Mutating a nanobody against an abalone thioredoxin-like protein

The starting design is a nanobody that sits with its CDR2 and CDR3 loops on either side of a tryptophan in its target, a thioredoxin-like protein from Haliotis.

Target: MRVLDTKAEFDQILAGSPGKLIVVDFYATWCGPCVKIAPILKSLSEKYFQVMFFKVDVDNNSETSKACCISCMPTFKFYKNGQEVDKLEGADEEALEDKIRSNMK

Starting nanobody: QVQLQESGGGLVQAGGSLRLSCAASERIDSRYVTGWFRQGPGKEREFAAAIGGVLGYTYYADSVKGRFTISRDNDKNTVYLQMNSLKPDDTAVYYCAAVGRDRISDYEDPRQFAYWGQGTQVTVSS

A model of the two together, with the target as the first chain:
């Protein structure tokens, strides 16, 4: 799963893939819930192969996390056509899959 | 090596407030995850709050969320725990702990923290 290292990279992927759902996982390496949900996110990325999945390390790419107003980890942001269409705060596996399904259509 | 010293503990009535301080011997900044753990009578040491990362992200145990606030003052090398709406169940020895953020994967796990203070007693009377 691709980690976006700069705000420029983040902006570029949002501008791409018209009509496709883009899911971005904002995480920290020292965040236990982030570490625990990572295998689940990987499985979801394989199950929903038509959805684009990316990650942002909030410490290594603080410009992006600040611009996106990230206040806790993990935070999942959902984008379509360059616009945020949904958000999930916290490591709720069921809610994550539900939001992927509802927004991918 | 980082040395930590807690202060601000004491006896308080239920519903009251206390502010704990954790003074560090060196700069505690974005390179560290710093947390507060507590150990009540006959209980294991448990997570209460943590602060970490470049932008100072905060985390709380469910039992204290909305009542406790952790904050960090890098210029004073100090981390604070503001405790409001205290309950008798909050009675515990409160410990400050710290570790380099690149050396920890779970801020709730006390075994992953490298530096510890001696603890400060908080007693909440009914």
């Amino acid at each position: 799963m691709r980690v976006l290292d700069t705000k420029a990279e983040f902006d570029q992927i949002l501008a791409g893939s018209p009509g496709k759902l883009i899911v971005v996982d904002f995480y920290a390496t020292w965040c236990g819930p982030c570490v625990k949900i990572a295998p689940i996110l990987k499985s979801l990325s394989e199950k929903y192969f038509q959805v684009m999945f990316f990650k942002v390390d909030v410490d290594n790419n603080s410009e992006t996390s600040k611009a996106c107003c990230i206040s806790c980890m993990p935070t999942f942001k959902f984008y379509k056509n360059g616009q945020e269409v949904d958000k999930l705060e916290g490591a709720d596996e069921e809610a994550l899959e539900d939001k992927i399904r509802s927004n991918m259509k | 090596q980082v040395q930590l010293q807690e202060s601000g503990g004491g006896l308080v009535q239920a519903g009251g407030s206390l502010r704990l301080s954790c003074a560090a011997s060196e700069r505690i900044d974005s390179r560290y995850v710093t947390g507060w753990f507590r150990q009540g009578p006959g209980k294991e040491r448990e997570f209460a709050a943590a602060i970490g990362g470049v932008l100072g992200y905060t985390y709380y145990a469910d039992s204290v969320k909305g009542r406790f606030t952790i904050s960090r003052d890098n210029d004073k090398n100090t981390v604070y725990l503001q405790m409001n709406s205290l309950k008798p169940d909050d009675t515990a020895v409160y410990y400050c702990a710290a570790v380099g953020r690149d050396r920890i994967s779970d801020y709730e796990d006390p075994r992953q923290f490298a530096y510890w203070g001696q603890g400060t007693q908080v007693t909440v009377s009914s």

All structures and binding outcomes here are computed, and none is measured. Numbering is sequential along each chain, not an antibody scheme. All three CDRs touch target W30. CDR2 also reaches the target's stretch from V58 to M73, while CDR3 follows its W30–P33 segment. Each round mutates the incumbent, the best design so far. Mutated residues are always the nanobody's, and the residues they contact are the target's.

Round 1 makes Y to V at position 59 (CDR2) and S to K at position 105 (CDR3). Y59 packs against target W30 and M73 and hydrogen-bonds to M73's backbone; S105 shares a backbone hydrogen bond with G32. Would one anticipate weaker binding than the incumbent's?

Prediction: Yes, weaker binding is anticipated. No reliable pose emerges, and losing the tyrosine's contacts may contribute.

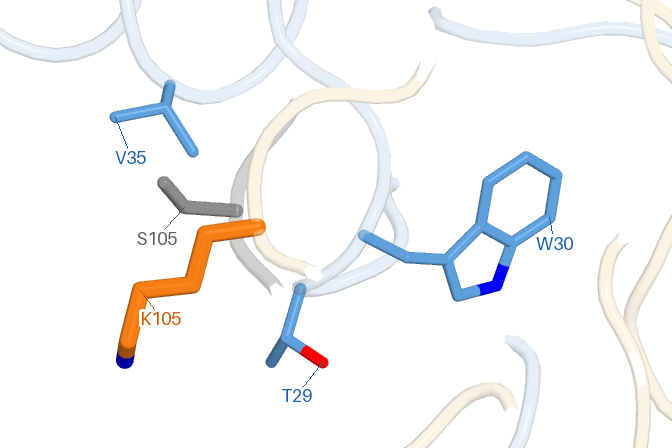
S to K at position 105 near target T29, W30 and V35, with the old side chain gray, the new orange and target residues blue. Each close-up shows one of several predicted models, with close polar atoms joined by dashes; the text goes by what most predictions agree on, which may be fewer bonds.

Round 2 repeats both mutations and adds Y to N at position 107 (CDR3). Y107 lies against target W30, C31 and P33 and shares a backbone hydrogen bond with W30. Is this variant a stronger or weaker binder?

Prediction: A far stronger one, and all three mutations carry forward. N107 keeps the W30 bond and adds one to G32's backbone. V59 now covers W30, C31 and P33, while K105 only grazes the target. N107 alone separates this variant from round 1, so it matters in this background, perhaps by making room for V59.

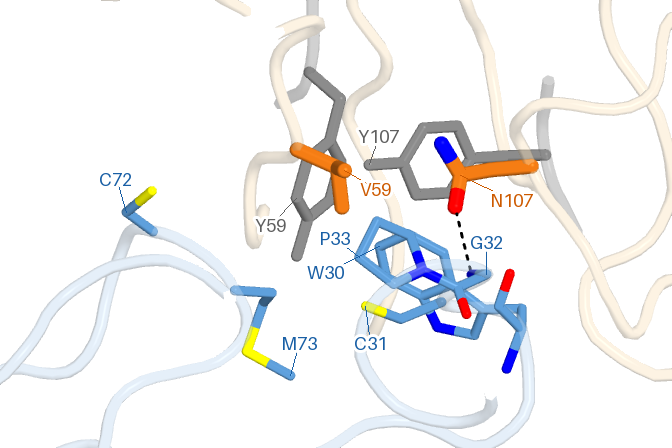
Y to N at position 107 and Y to V at position 59, with target W30–P33, C72 and M73.

Round 3 makes D to L at position 106 and N to V at position 107. D106, in CDR3, rests on target G32 and forms a salt bridge with K36; N107 bonds to W30 and G32. How does binding shift, if at all?

Prediction: It shifts sharply downward, with no dependable pose. Hydrophobic side chains can supply neither the charge nor the polar bonding, a plausible cause.

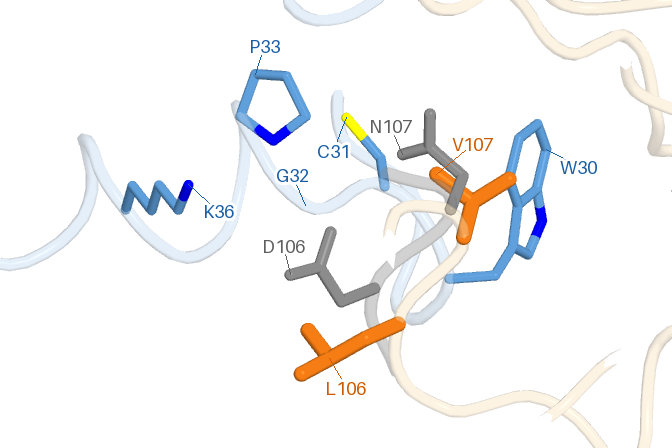
N to V at position 107 and D to L at position 106, with target W30–P33 and K36.

Round 4 makes K to T at position 105, D to N at position 106 and N to Y at position 107. These cover the light contact around target G32, the K36 salt bridge and the W30 and G32 bonds. Is this harmful or helpful?

Prediction: Very harmful, apparently, and the pose is uncertain. Y107 again accompanies V59, as in round 1, but the lost charge could also matter.

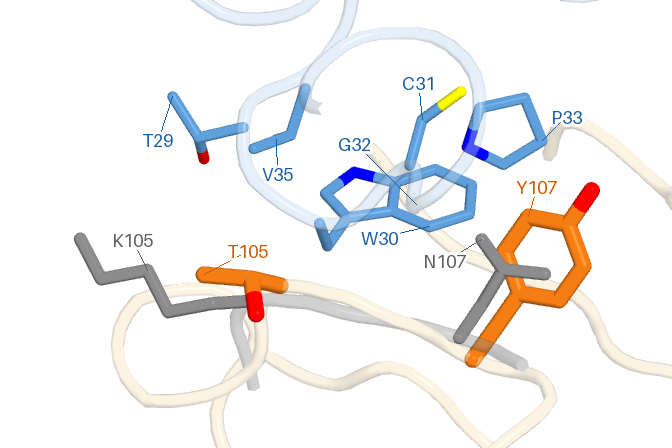
N to Y at position 107 and K to T at position 105, with target T29–P33 and V35.

Round 5 makes G to D at position 53 (CDR2) and E to Q at position 108 (CDR3). G53 grazes target W30 and D59; E108 lies against P33 and pairs with K36. Is binding lost?

Prediction: Yes, it declines steeply, leaving no trustworthy pose. The new aspartate may repel target D59, and neutral glutamine cannot keep the salt bridge.

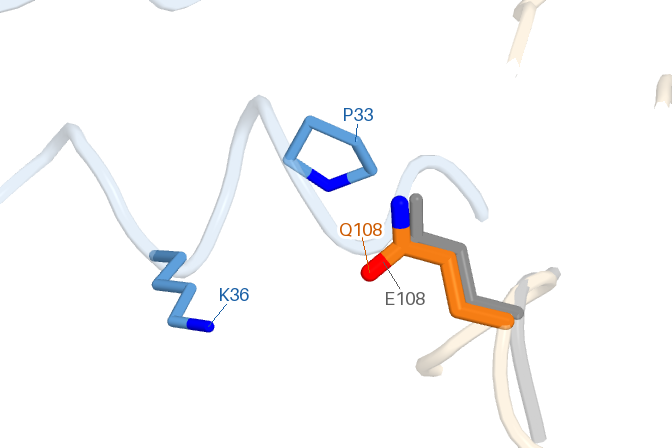
E to Q at position 108, with target P33 and K36.

Round 6 makes L to Y at position 55 and T to I at position 58, both in CDR2. L55 touches target K66; T58 pairs backbones with S71 and M73 and makes another hydrogen bond to S71. Would one anticipate weaker binding?

Prediction: No, one would anticipate better binding, and both mutations carry forward. Y55 spans target S62 and K66, and I58 keeps the backbone pairing. Nanobody V59 gains target M73 and framework Y60 gains C72, though nanobody V54 loses D59 and S62. Broader packing probably outweighs the losses.

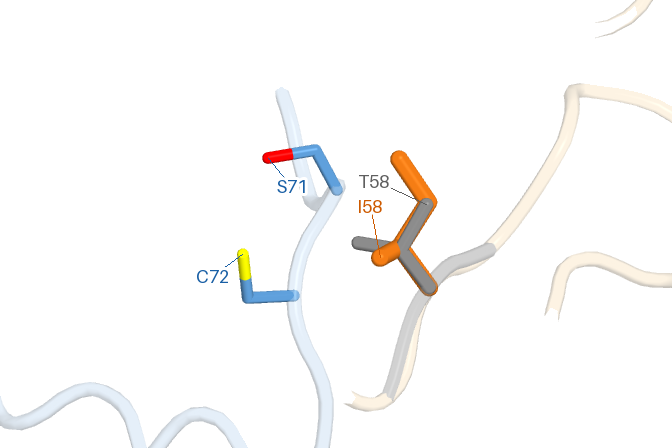
T to I at position 58, with target S71 and C72.

Round 7 makes Y to N at position 55 and R to P at position 101 (CDR3). Y55 rests on target S62 and K66; R101 lies against W30 and forms a salt bridge with D59. Stronger or weaker?

Prediction: A weaker binder. N55 retains only K66, and P101 merely brushes W30. Nanobody I104 gains W30, but Y60 loses C72. Reduced packing and the missing salt bridge are both likely costs.

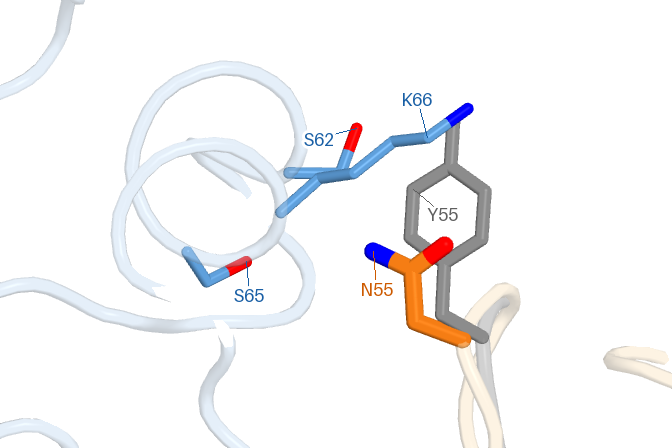
Y to N at position 55, with target S62, S65 and K66.

Round 8 makes G to P at position 52, Y to R at position 57 and I to P at position 58, all in CDR2. G52 skims target W30. Y57 contacts W30, V58, S65, I70 and M73, hydrogen-bonding to V58 and S65, and I58 pairs with S71 and M73. How does binding shift?

Prediction: Far downward, with the pose unresolved. Proline lacks a backbone NH, so it may break the pairing at position 58.

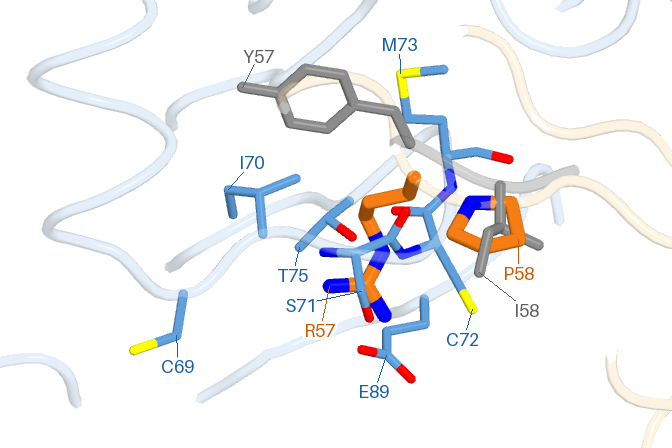
Y to R at position 57 and I to P at position 58, overlaid on the earlier pose near target C69–M73.

Round 9 makes Y to I at position 55, Y to F at position 57 and E to D at position 108. Y55 touches target S62 and K66, Y57 bonds to V58 and S65, and E108 pairs with K36. Harmful or helpful?

Prediction: Very harmful, apparently, with no credible pose. A ring, a hydroxyl and some acidic reach vanish together, so the cause is unclear.

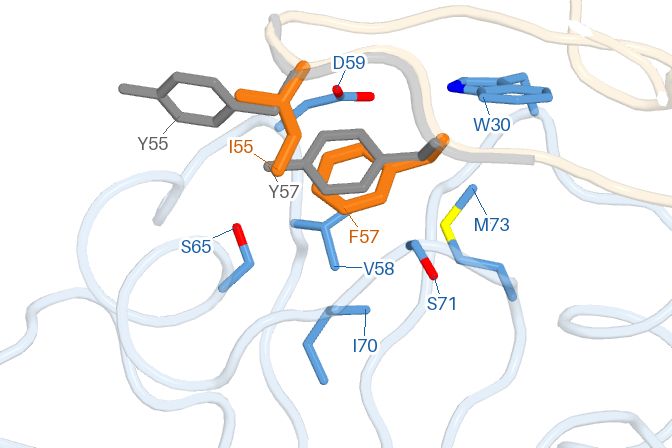
Y to F at position 57 and Y to I at position 55, with target W30, V58, S65 and I70.

Round 10 makes G to R at position 53, G to N at position 56 (CDR2) and D to K at position 106. The glycines skim target D59 and S71 respectively, and D106 rests on G32. Is binding lost?

Prediction: Yes, it falls heavily, and placement is uncertain. The loop may need its flexible glycines, and lysine may repel target K36.

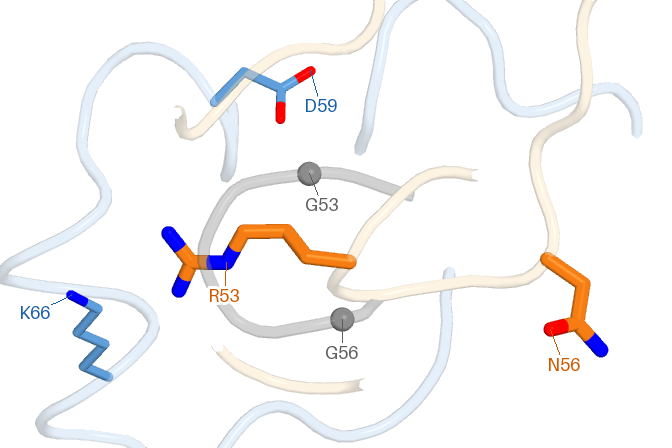
G to R at position 53 and G to N at position 56, with target D59 and K66.

Round 11 makes Y to G at position 57 and G to R at position 100 (CDR3). Y57 contacts target W30, V58, S65, I70 and M73; G100 has no consistent contact. Would one anticipate weaker binding?

Prediction: No, better binding is anticipated, and both mutations carry forward. G57 only brushes the target, and R100 makes no lasting contact. However, nanobody Y55 gains target V58, and both V54 and Y55 bond through their backbones to D59. Removing one ring may let the other settle in, though R100 could help indirectly.

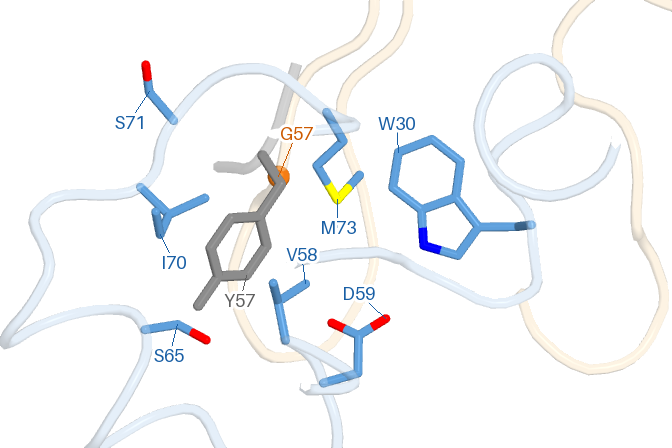
Y to G at position 57, with target W30, V58, S65, I70 and M73.

Round 12 makes G to L at position 52 and N to L at position 107. G52 grazes target W30 and D59; N107 touches W30 and bonds to it and G32. Stronger or weaker?

Prediction: Much weaker, without a convincing pose. Leucine may crowd position 52, and it lacks asparagine's hydrogen-bonding amide.

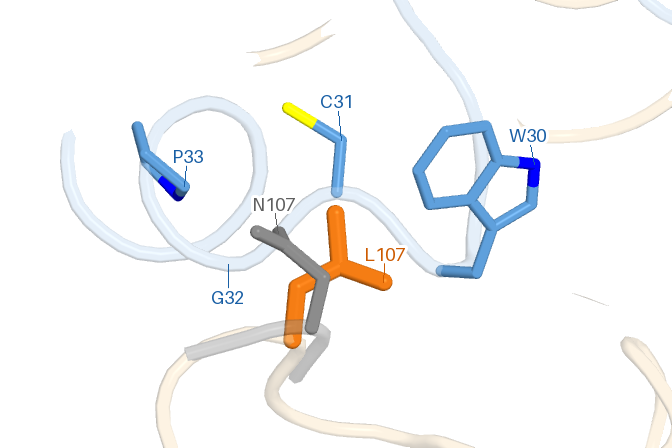
N to L at position 107, overlaid on the earlier pose with target W30–P33.

Round 13 makes A to S at position 50 (CDR2) and E to P at position 108. A50 brushes target W30; E108 contacts P33 and K36. How does binding shift?

Prediction: Steeply downward, with no settled pose. Proline removes the salt bridge and may distort CDR3, though serine's share is unknown.

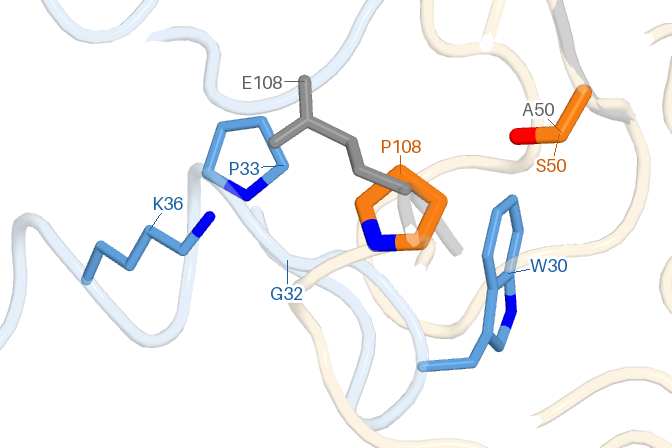
E to P at position 108 and A to S at position 50, overlaid on the earlier pose with target W30, P33 and K36.

Round 14 makes Y to F at position 55 and I to V at position 58. Y55 now lies against target V58, S62, S65, K66 and I70, hydrogen-bonding to D59, S65 and I70. I58 pairs with S71 and M73. Harmful or helpful?

Prediction: Neither, apparently, so the incumbent stays. F55 keeps the packing and the D59 bond but loses the other two bonds, suggesting the ring matters more than the hydroxyl. Nanobody V58 keeps the pairing and touches target C72, which Y60 releases.

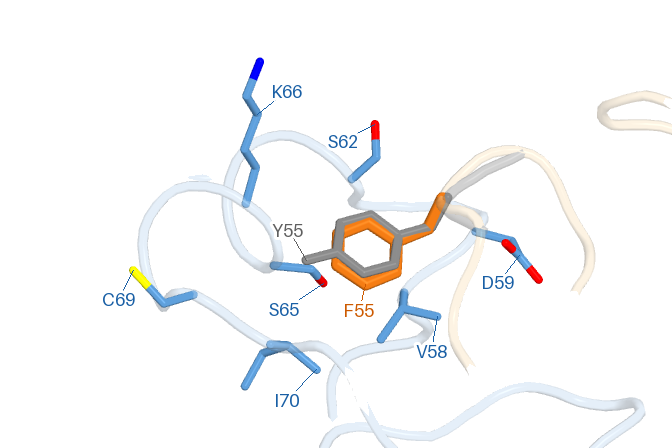
Y to F at position 55, with target V58, S62, S65, K66 and I70.

Round 15 makes V to K at position 54 (CDR2) and N to F at position 107. V54 touches and bonds to target D59; N107 bonds to W30 and G32. Is binding lost?

Prediction: Yes, it drops greatly, and the pose is unreliable. A ring at 107 may again crowd nanobody V59, but lysine could also be responsible.

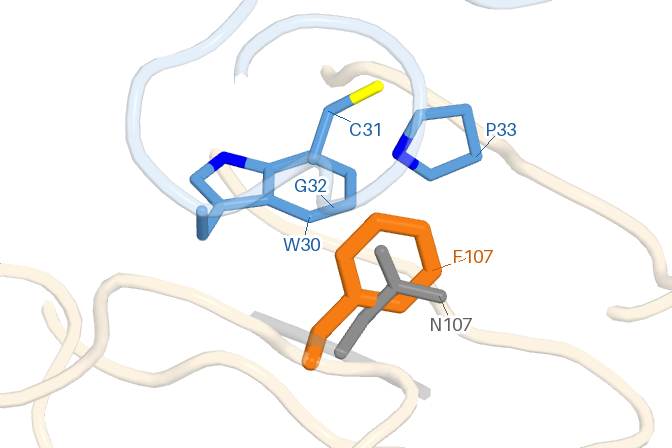
N to F at position 107, with target W30–P33.

Round 16 makes I to G at position 51 (CDR2) and I to V at position 58. I51 skims target W30; I58 pairs with S71 and M73. Would one anticipate weaker binding?

Prediction: Yes, far weaker, with no firm pose. Valine at 58 is tolerated in round 14, so glycine is the likelier cause, perhaps by loosening the loop's support.

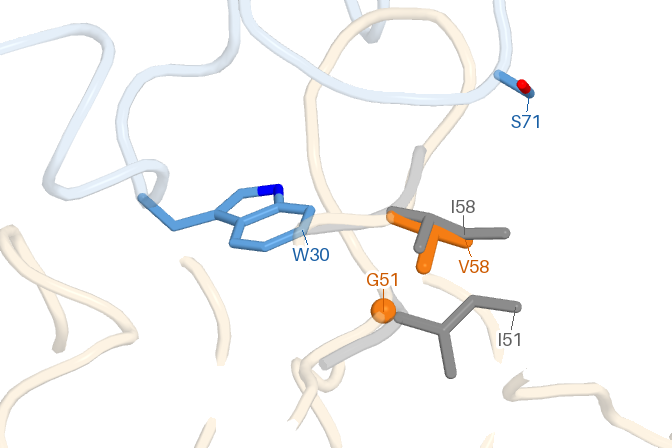
I to V at position 58 and I to G at position 51, overlaid on the earlier pose with target W30 and S71.

Round 17 makes V to A at position 33 (CDR1), R to Y at position 101 and N to P at position 107. All three old residues touch target W30; R101 also meets D59, and N107 bonds to G32. Stronger or weaker?

Prediction: Much weaker, with the pose in doubt. Disturbing three of W30's neighbors at once probably undoes its enclosure.

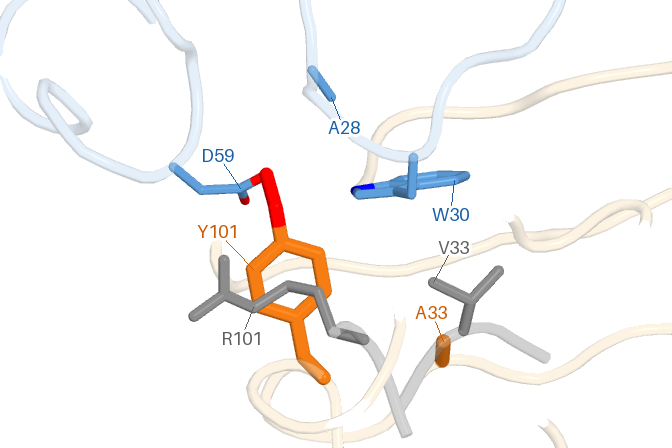
R to Y at position 101 and V to A at position 33, with target A28, W30 and D59.

Round 18 makes V to R at position 33, G to S at position 56 and G to D at position 57. V33 rests on target W30, G56 skims D59, and G57 brushes W30, S71 and M73. How does binding shift?

Prediction: Far downward, with no reliable placement. Larger, charged side chains may fit poorly beside W30.

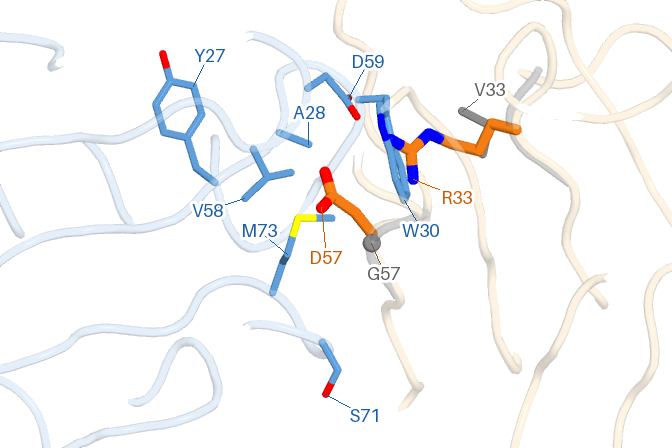
G to D at position 57 and V to R at position 33, overlaid on the earlier pose with target W30, V58, D59 and M73.

The overall best is the round 11 design, which has a confidently modelled interface and is predicted to bind far better than the start. Its mutations leave it with Y55, G57, I58, V59, R100, K105 and N107.

Final nanobody: QVQLQESGGGLVQAGGSLRLSCAASERIDSRYVTGWFRQGPGKEREFAAAIGGVYGGIVYADSVKGRFTISRDNDKNTVYLQMNSLKPDDTAVYYCAAVRRDRIKDNEDPRQFAYWGQGTQVTVSS

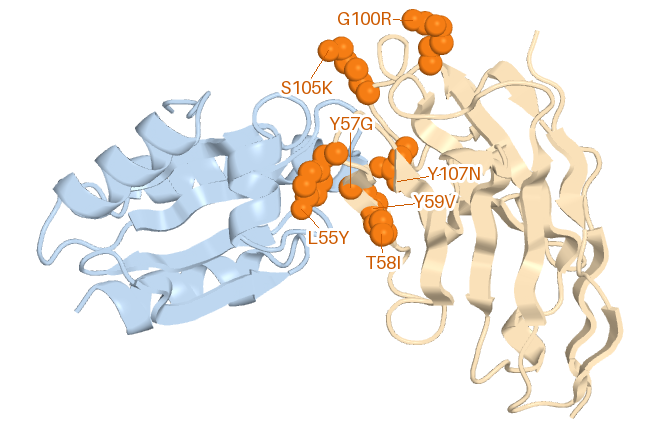
The final complex, with the target pale blue, the nanobody pale orange and side chains that differ from the start as orange spheres.

The predictions favor a binder that surrounds target W30, here with nanobody V33, V59, R101 and N107. The best-supported choice is a compact polar residue at 107, alongside valine at 59. Position 55 suits an aromatic ring against the target's S62–K66 helix, with glycine at 57 apparently leaving it room. Position 58 takes isoleucine or valine, its backbone paired with target S71 and M73, while nanobody V54 holds target D59. Acidic side chains at 106 and 108 complement target K36.

The predictions discourage hydrophobic replacements at 107, loss of either acid, prolines at contact positions, removal of the I51 side chain, and side chains in place of the CDR2 glycines. Because these mutations come in combinations, each individual warning remains an inference.